Client: What stands out at this site on the Immunity protein 30 domain-containing protein from Lysinibacillus?

Consultant: A tryptophan, whose broad ring offers both a nonpolar surface and a hydrogen bond donor, in a helical patch rich in glutamates. The structures and outcomes discussed here all come from computation, with no experimental check.

Client: The target sequence is: MKMELGMKIEKIINGKLMDPDMEMEEFEQLLSEIIKSNNSEYIRALYLAFDDRFELPEYGENLLYTVEHSRIMFGDEIGFEILIEMLPKMLPHAQQWAEWMHARILNEEIGRKIYAALVSNADPNLQKLVINIMNQLKEESPSHYDSTAEVLSIIEARTGELL

The starting design, an 86-residue minibinder, is: SPEERREFLEALIDRLREIGYQHGQHISGALRLLRRAVENAGELSPEDAEWFYDELVAIAADLDIDLMLRRQAKKAAERLAERLAA

Co-folded model of the target and the binder:
């Protein structure tokens, strides 16, 4: 099971989601198996599969829900820390997916505060990536203007940088 | 029939707007239907295809709609235009 599951994850990462040979039902079963595995390394690996060139965006959305489920599997702090860790490996090829992930975090009042606190304690290069995403969302998503300002304010308060 | 295809697309567009205004909803079912509708666009009359394209462009331009859905509508409009030009 672990070797077989790891091989299927590797196929997903190698760009199969751009034109997958896997039916949606099979894909959903695979994602369910990853969740049941309770293995954070599989979640980290899934972040590598995102690509703005997805031919089948519904697969990408299901992939998104799976990595977000890491917050249920391991708690908010660990789930968000995985995202922060993997963010450099998503950029620039999955920029739009990374932005959407952050927009979804911004929709959650408690979640965005936890996330901002974690980012404020992260390596400065990781902070910069998140700040750039927040600035992009502020420009492209008027409904997130106040929530991006809140996140940027929390990061600024902890780092002393103007955001 | 052409009328049934147009009615389906009208319902799809209405559904996309509904979930697009709700931000953060699960949209995978609607995205799958949208992709298949664009793949089958050759079955549309020129008038219905132009209408479908215009509706997708309108969704992509509506800043009150969820960011991902706007981006997917833009991609769908671009793919539709390519198929109609062929």
């Amino acid at each position: 099971m672990k070797m077989e599951l790891g091989m299927k994850i590797e196929k997903i990462i190698n760009g199969k989601l751009m034109d997958p040979d896997m039916e949606m039902e099979e894909f959903e079963q695979l994602l369910s198996e990853i969740i049941k595995s309770n293995n954070s390394e599989y979640i980290r690996a899934l972040y590598l599969a995102f690509d703005d060139r997805f031919e089948l965006p519904e697969y990408g959305e299901n992939l998104l829900y799976t990595v977000e489920h890491s917050r249920i599997m391991f708690g908010d702090e660990i789930g968000f820390e995985i995202l922060i860790e993997m963010l450099p490996k998503m950029l620039p090829h999955a920029q739009q997916w990374a932005e959407w992930m952050h927009a979804r975090i911004l929709n959650e009042e408690i979640g965005r505060k936890i996330y901002a606190a974690l980012v404020s304690n992260a390596d400065p290069n990781l902070q910069k990536l998140v700040i750039n995403i927040m600035n992009q969302l502020k420009e492209e998503s008027p409904s997130h203007y106040d929530s991006t300002a809140e996140v940027l304010s929390i990061i600024e308060a902890r780092t002393g940088e103007l955001l | 029939s052409p009328e049934e295809r147009r009615e389906f697309l009208e319902a799809l567009i209405d559904r996309l707007r509904e979930i697009g205004y709700q931000h953060g909803q699960h949209i995978s079912g609607a995205l799958r239907l949208l992709r298949r509708a664009v793949e089958n666009a050759g079955e549309l009359s020129p008038e219905d295809a132009e209408w479908f394209y215009d509706e997708l462009v309108a969704i992509a331009a509506d800043l009150d709609i969820d960011l991902m859905l706007r981006r997917q509508a833009k991609k769908a409009a671009e793919r539709l235009a390519e198929r109609l030009a062929a």

What does the binder mutation Q72->R in helix 4 do?

Consultant: It is predicted to diminish binding. Q72 rests against the target's P57, and the variant has no reliable pose. A long, charged side chain may be a poor partner for that nonpolar ring. The starting design remains our reference, the best so far.

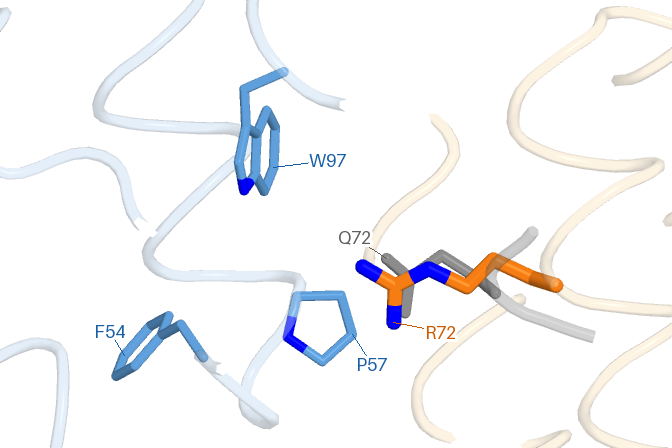
Q72->R near target F54, P57 and W97, with the old side chain gray, the new one orange and target residues blue. These views use one predicted model apiece and draw its polar contacts as dashes; the text counts only contacts that most of the models share.

Client: What about D66->V together with R79->Y?

Consultant: The modelled interface deteriorates. In the reference, loop residue D66 hydrogen bonds to the target's tryptophan W100, and R79 in helix 4 forms a salt bridge with target E55. Valine cannot make the first link, nor tyrosine the second, but the pose is uncertain and either could be responsible.

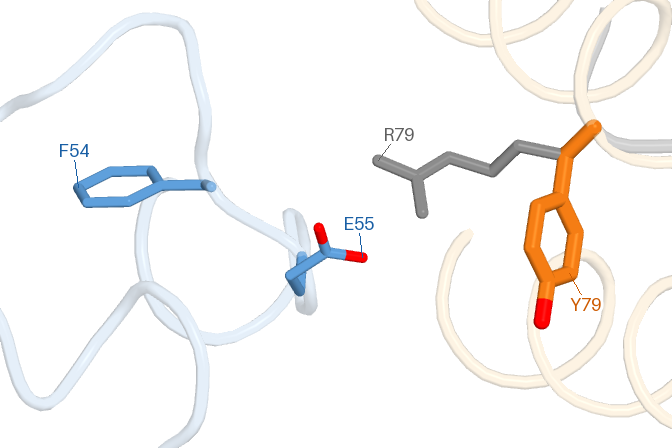
R79->Y, overlaid on the earlier pose, near target F54 and E55.

Client: And R70->K, which keeps the charge?

Consultant: Predicted affinity falls. R70, in helix 4, hydrogen bonds to the backbone of target E140. No dependable placement emerges with lysine, which may lack the reach or hydrogen bonding geometry of arginine.

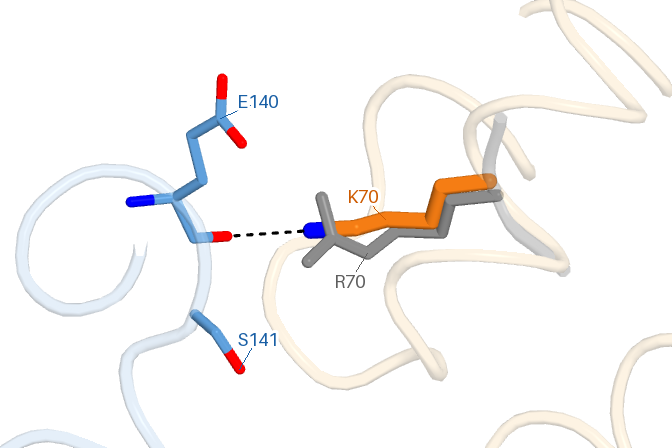
R70->K near target E140 and S141.

Client: How does K75->Q fare on the same helix?

Consultant: It is inferior by the score. K75 donates a hydrogen bond to the backbone of target D52. Glutamine is also a donor, but a shorter, neutral one, which may suit this acidic area less. Its own contacts are unresolved.

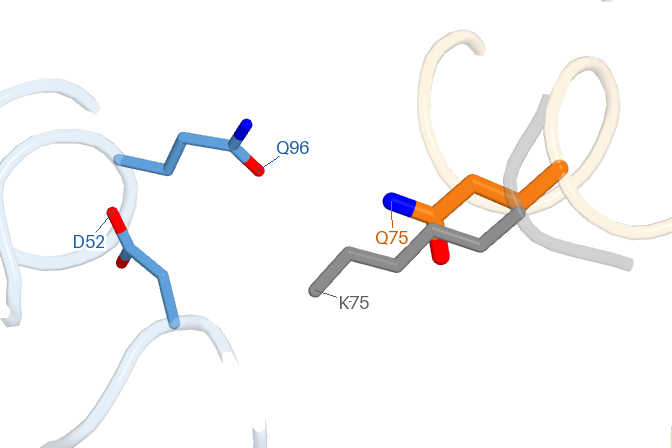
K75->Q near target D52 and Q96.

Client: Suppose we combine R35->E and L63->F?

Consultant: The pair is predicted to diminish binding. R35 in helix 2 leans on target L56 and forms a salt bridge with E58, while loop residue L63 touches target P142. Charge reversal beside E58 is a plausible cause, though without a clear pose the larger phenylalanine is also suspect.

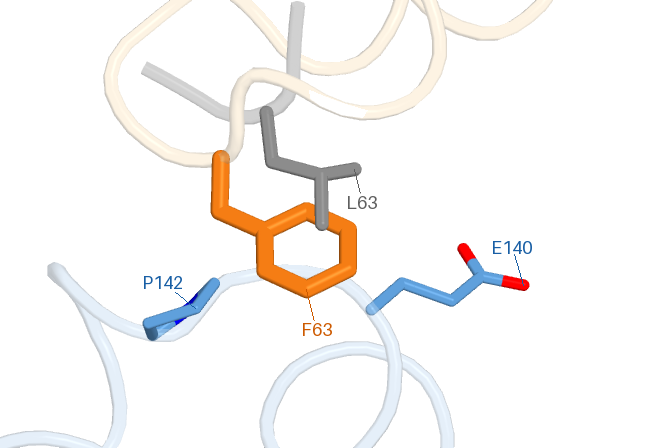
L63->F near target E140 and P142.

Client: What happens with S28->L, L31->N and R71->L?

Consultant: The modelled interface deteriorates, and the binder's position becomes uncertain. In helix 2, S28 nestles against target E58 and E61, and L31 covers P57. In helix 4, R71 bonds to the target's Q96 backbone and pairs with E99 and E140. Added bulk, lost nonpolar contact and lost charge could each contribute.

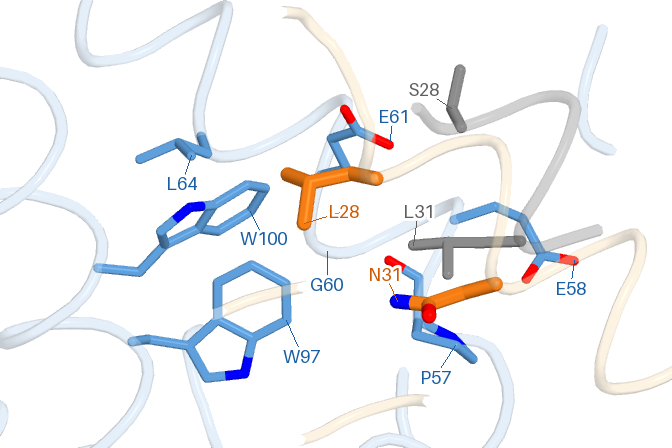
S28->L and L31->N, overlaid on the earlier pose, near target P57, E58, E61 and W100.

Client: And S28->Y alone?

Consultant: That variant is inferior by the score. Serine sits close enough to target E61 for a hydrogen bond involving the backbone. A tyrosine ring may not fit so near, although no trustworthy pose confirms a clash.

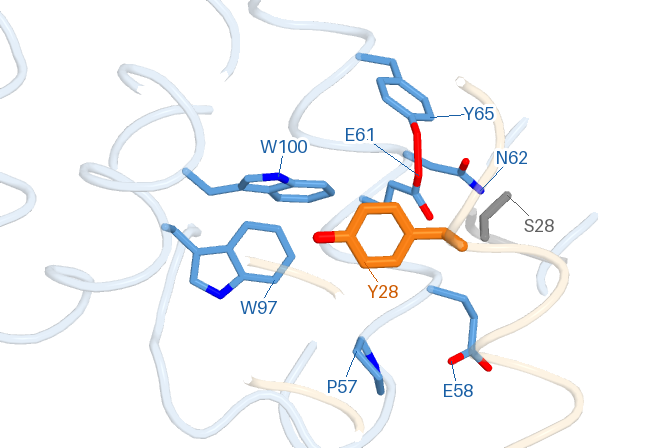
S28->Y, overlaid on the earlier pose, near target E58, E61, N62 and Y65.

Client: What does R71->Q do?

Consultant: It is predicted to boost binding, and becomes the reference. Arginine's links to target Q96, E99 and E140 give way to a glutamine that lies against W100 and hydrogen bonds to it. Elsewhere, binder S28 gains a hydrogen bond to target N62, L67 meets S141, and M68 trades W97 for E61. Binder I27 and D66 lose their W100 contacts. My inference is that a neutral amide at the tryptophan, with this resettling, outweighs the salt bridges.

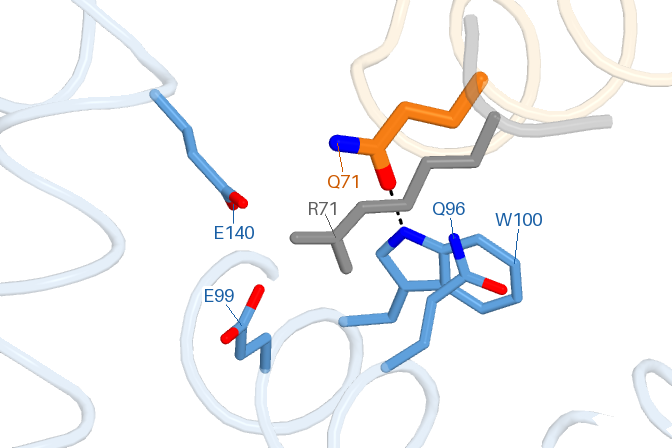
R71->Q near target Q96, E99, W100 and E140.

Client: From there, how about S28->D with R79->S?

Consultant: Predicted affinity falls sharply, with no convincing pose. S28 lies against target E58 and E61 and bonds to N62, so aspartate would bring negative charge to two glutamates. R79 now only grazes target F54 and E55, making position 28 the likelier cause, though the mutations aren't separated.

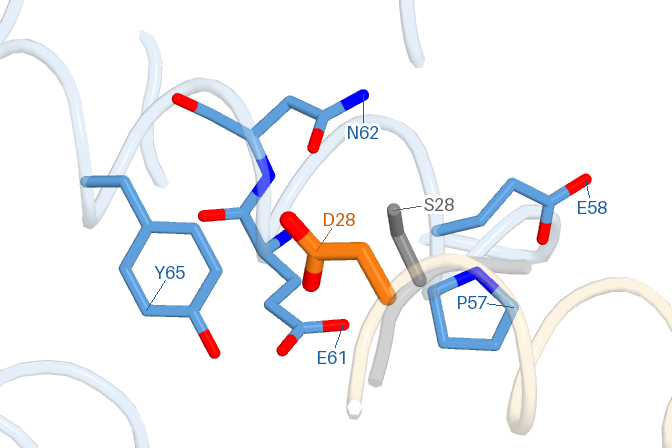
S28->D, overlaid on the earlier pose, near target E58, E61 and N62.

Client: And S28->A with A30->P?

Consultant: The modelled interface improves, so both enter the reference. Alanine keeps the contact with target E58 while giving up serine's bond to N62, suggesting that smallness matters more than the hydroxyl. Position 30 has no lasting target contact before or after. Proline might steady the start of helix 2, but neither mutation can claim the gain alone.

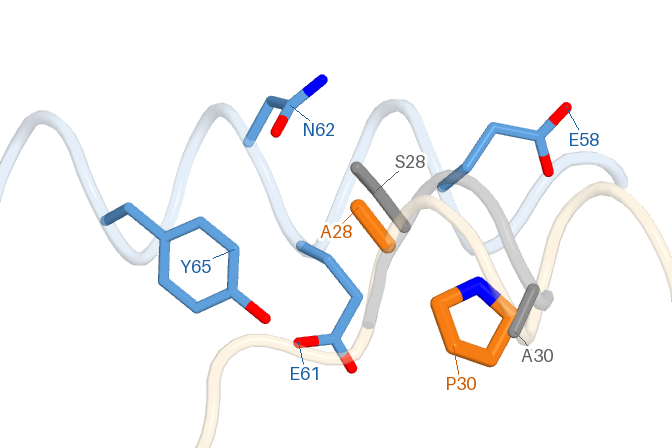
S28->A and A30->P near target E58, E61, N62 and Y65.

Client: What comes of Q25->G in the binder's loop?

Consultant: It is inferior by the score. Both residues merely brush target Y65 and R104, so the contacts don't explain it. Glycine may loosen the loop.

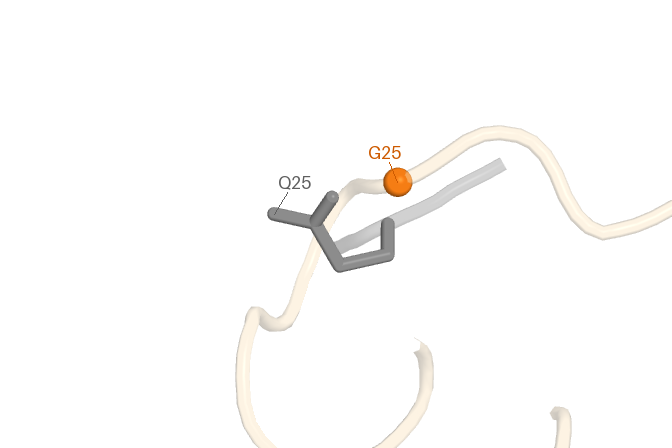
Q25->G, with no target residue near enough to be drawn.

Client: How do G24->A and R32->V fare together?

Consultant: They are predicted to diminish binding greatly. The backbone of loop residue G24 hydrogen bonds to target R104, and R32 in helix 2 lies along target E58. Alanine could restrict the loop's shape, while valine removes a favorable charge and suits helices less. The variant's placement is too uncertain to say which matters.

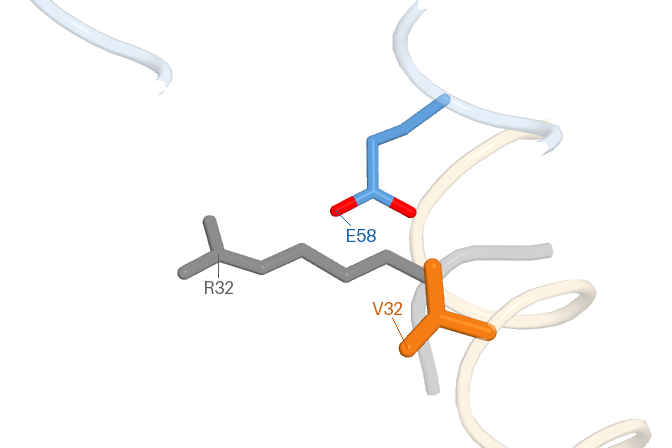
R32->V near target E58.

Client: What about L31->K plus Q71->L?

Consultant: The modelled interface deteriorates badly, leaving no reliable pose. L31 touches target P57 and E61, and Q71 bonds to W100. Lysine puts charge by the proline, and leucine cannot hydrogen bond to the tryptophan. As in the earlier variant with N31 and L71, both positions change together, so the blame stays unassigned.

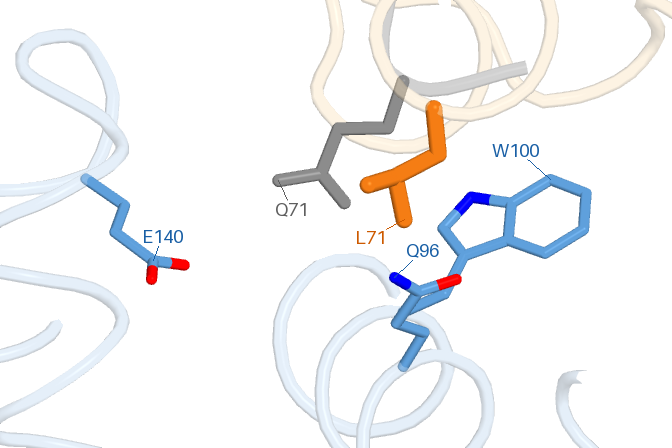
Q71->L near target Q96, W100 and E140.

Client: And A28->I, K75->E and R79->S?

Consultant: That combination is far inferior by the score, and its pose is unresolved. Isoleucine may crowd the spot where A28 meets target E58. K75 now hydrogen bonds to target Q96, and glutamate would reverse its charge facing an acidic surface. R79 hardly reaches target E55, though losing it removes more positive charge.

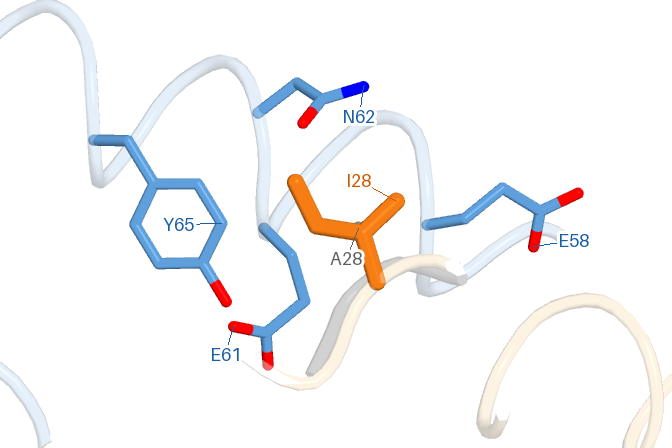
A28->I, overlaid on the earlier pose, near target E58, E61, N62 and Y65.

Client: What do F52->L, L63->E and Q72->L do?

Consultant: Predicted affinity rises, and all three join the reference. Q72 hydrogen bonds to target E61 and touches W100, whereas leucine spans P57 and W100, plausibly a better match for two nonpolar rings. Binder position 63 keeps touching target P142, and binder position 52, in helix 3, has no steady target contact either way.

The binder's loop also shifts: H26 gains hydrogen bonds to target E61 and N62, while G24 and I27 lose backbone bonds to R104 and Y65. Binder M68 leaves E61. No single mutation is isolated as the cause.

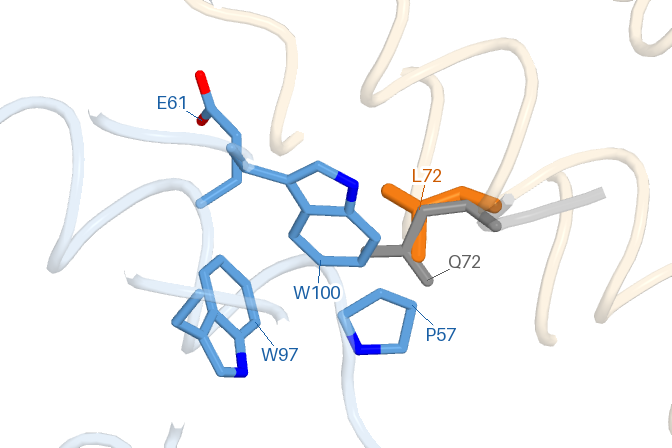
Q72->L near target P57, E61, W97 and W100.

Client: Which design is best overall?

Consultant: This one, carrying S28->A, A30->P, F52->L, L63->E, R71->Q and Q72->L. It is far superior to the start by the score, with a confidently predicted interface.

Its sequence is: SPEERREFLEALIDRLREIGYQHGQHIAGPLRLLRRAVENAGELSPEDAEWLYDELVAIAADEDIDLMLRQLAKKAAERLAERLAA

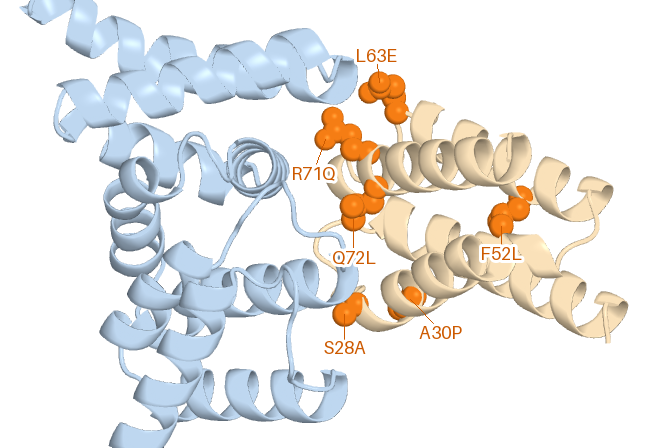
The final complex, with the target pale blue, the binder pale orange and side chains that differ from the start as orange spheres.

Client: So what does this target want from a binder?

Consultant: The predictions favor a neutral amide at binder position 71, bonding to target W100 and Q96, with nonpolar side chains around it: M68 on L64 and W100, L72 on P57 and W100, and L31 on P57. At the target's acidic ridge, they favor a small residue at binder position 28, arginines at 32 and 35 beside E58, and H26 bonding to E61 and N62. On the other flank, binder R70 and L67 meet target S141.

Single mutations argue against tyrosine at 28, arginine at 72, lysine at 70, glutamine at 75 and glycine at 25. Combined mutations suggest, less firmly, avoiding other bulky residues at 28, negative charge at 28, 35 or 75, polar residues at 31 and leucine at 71.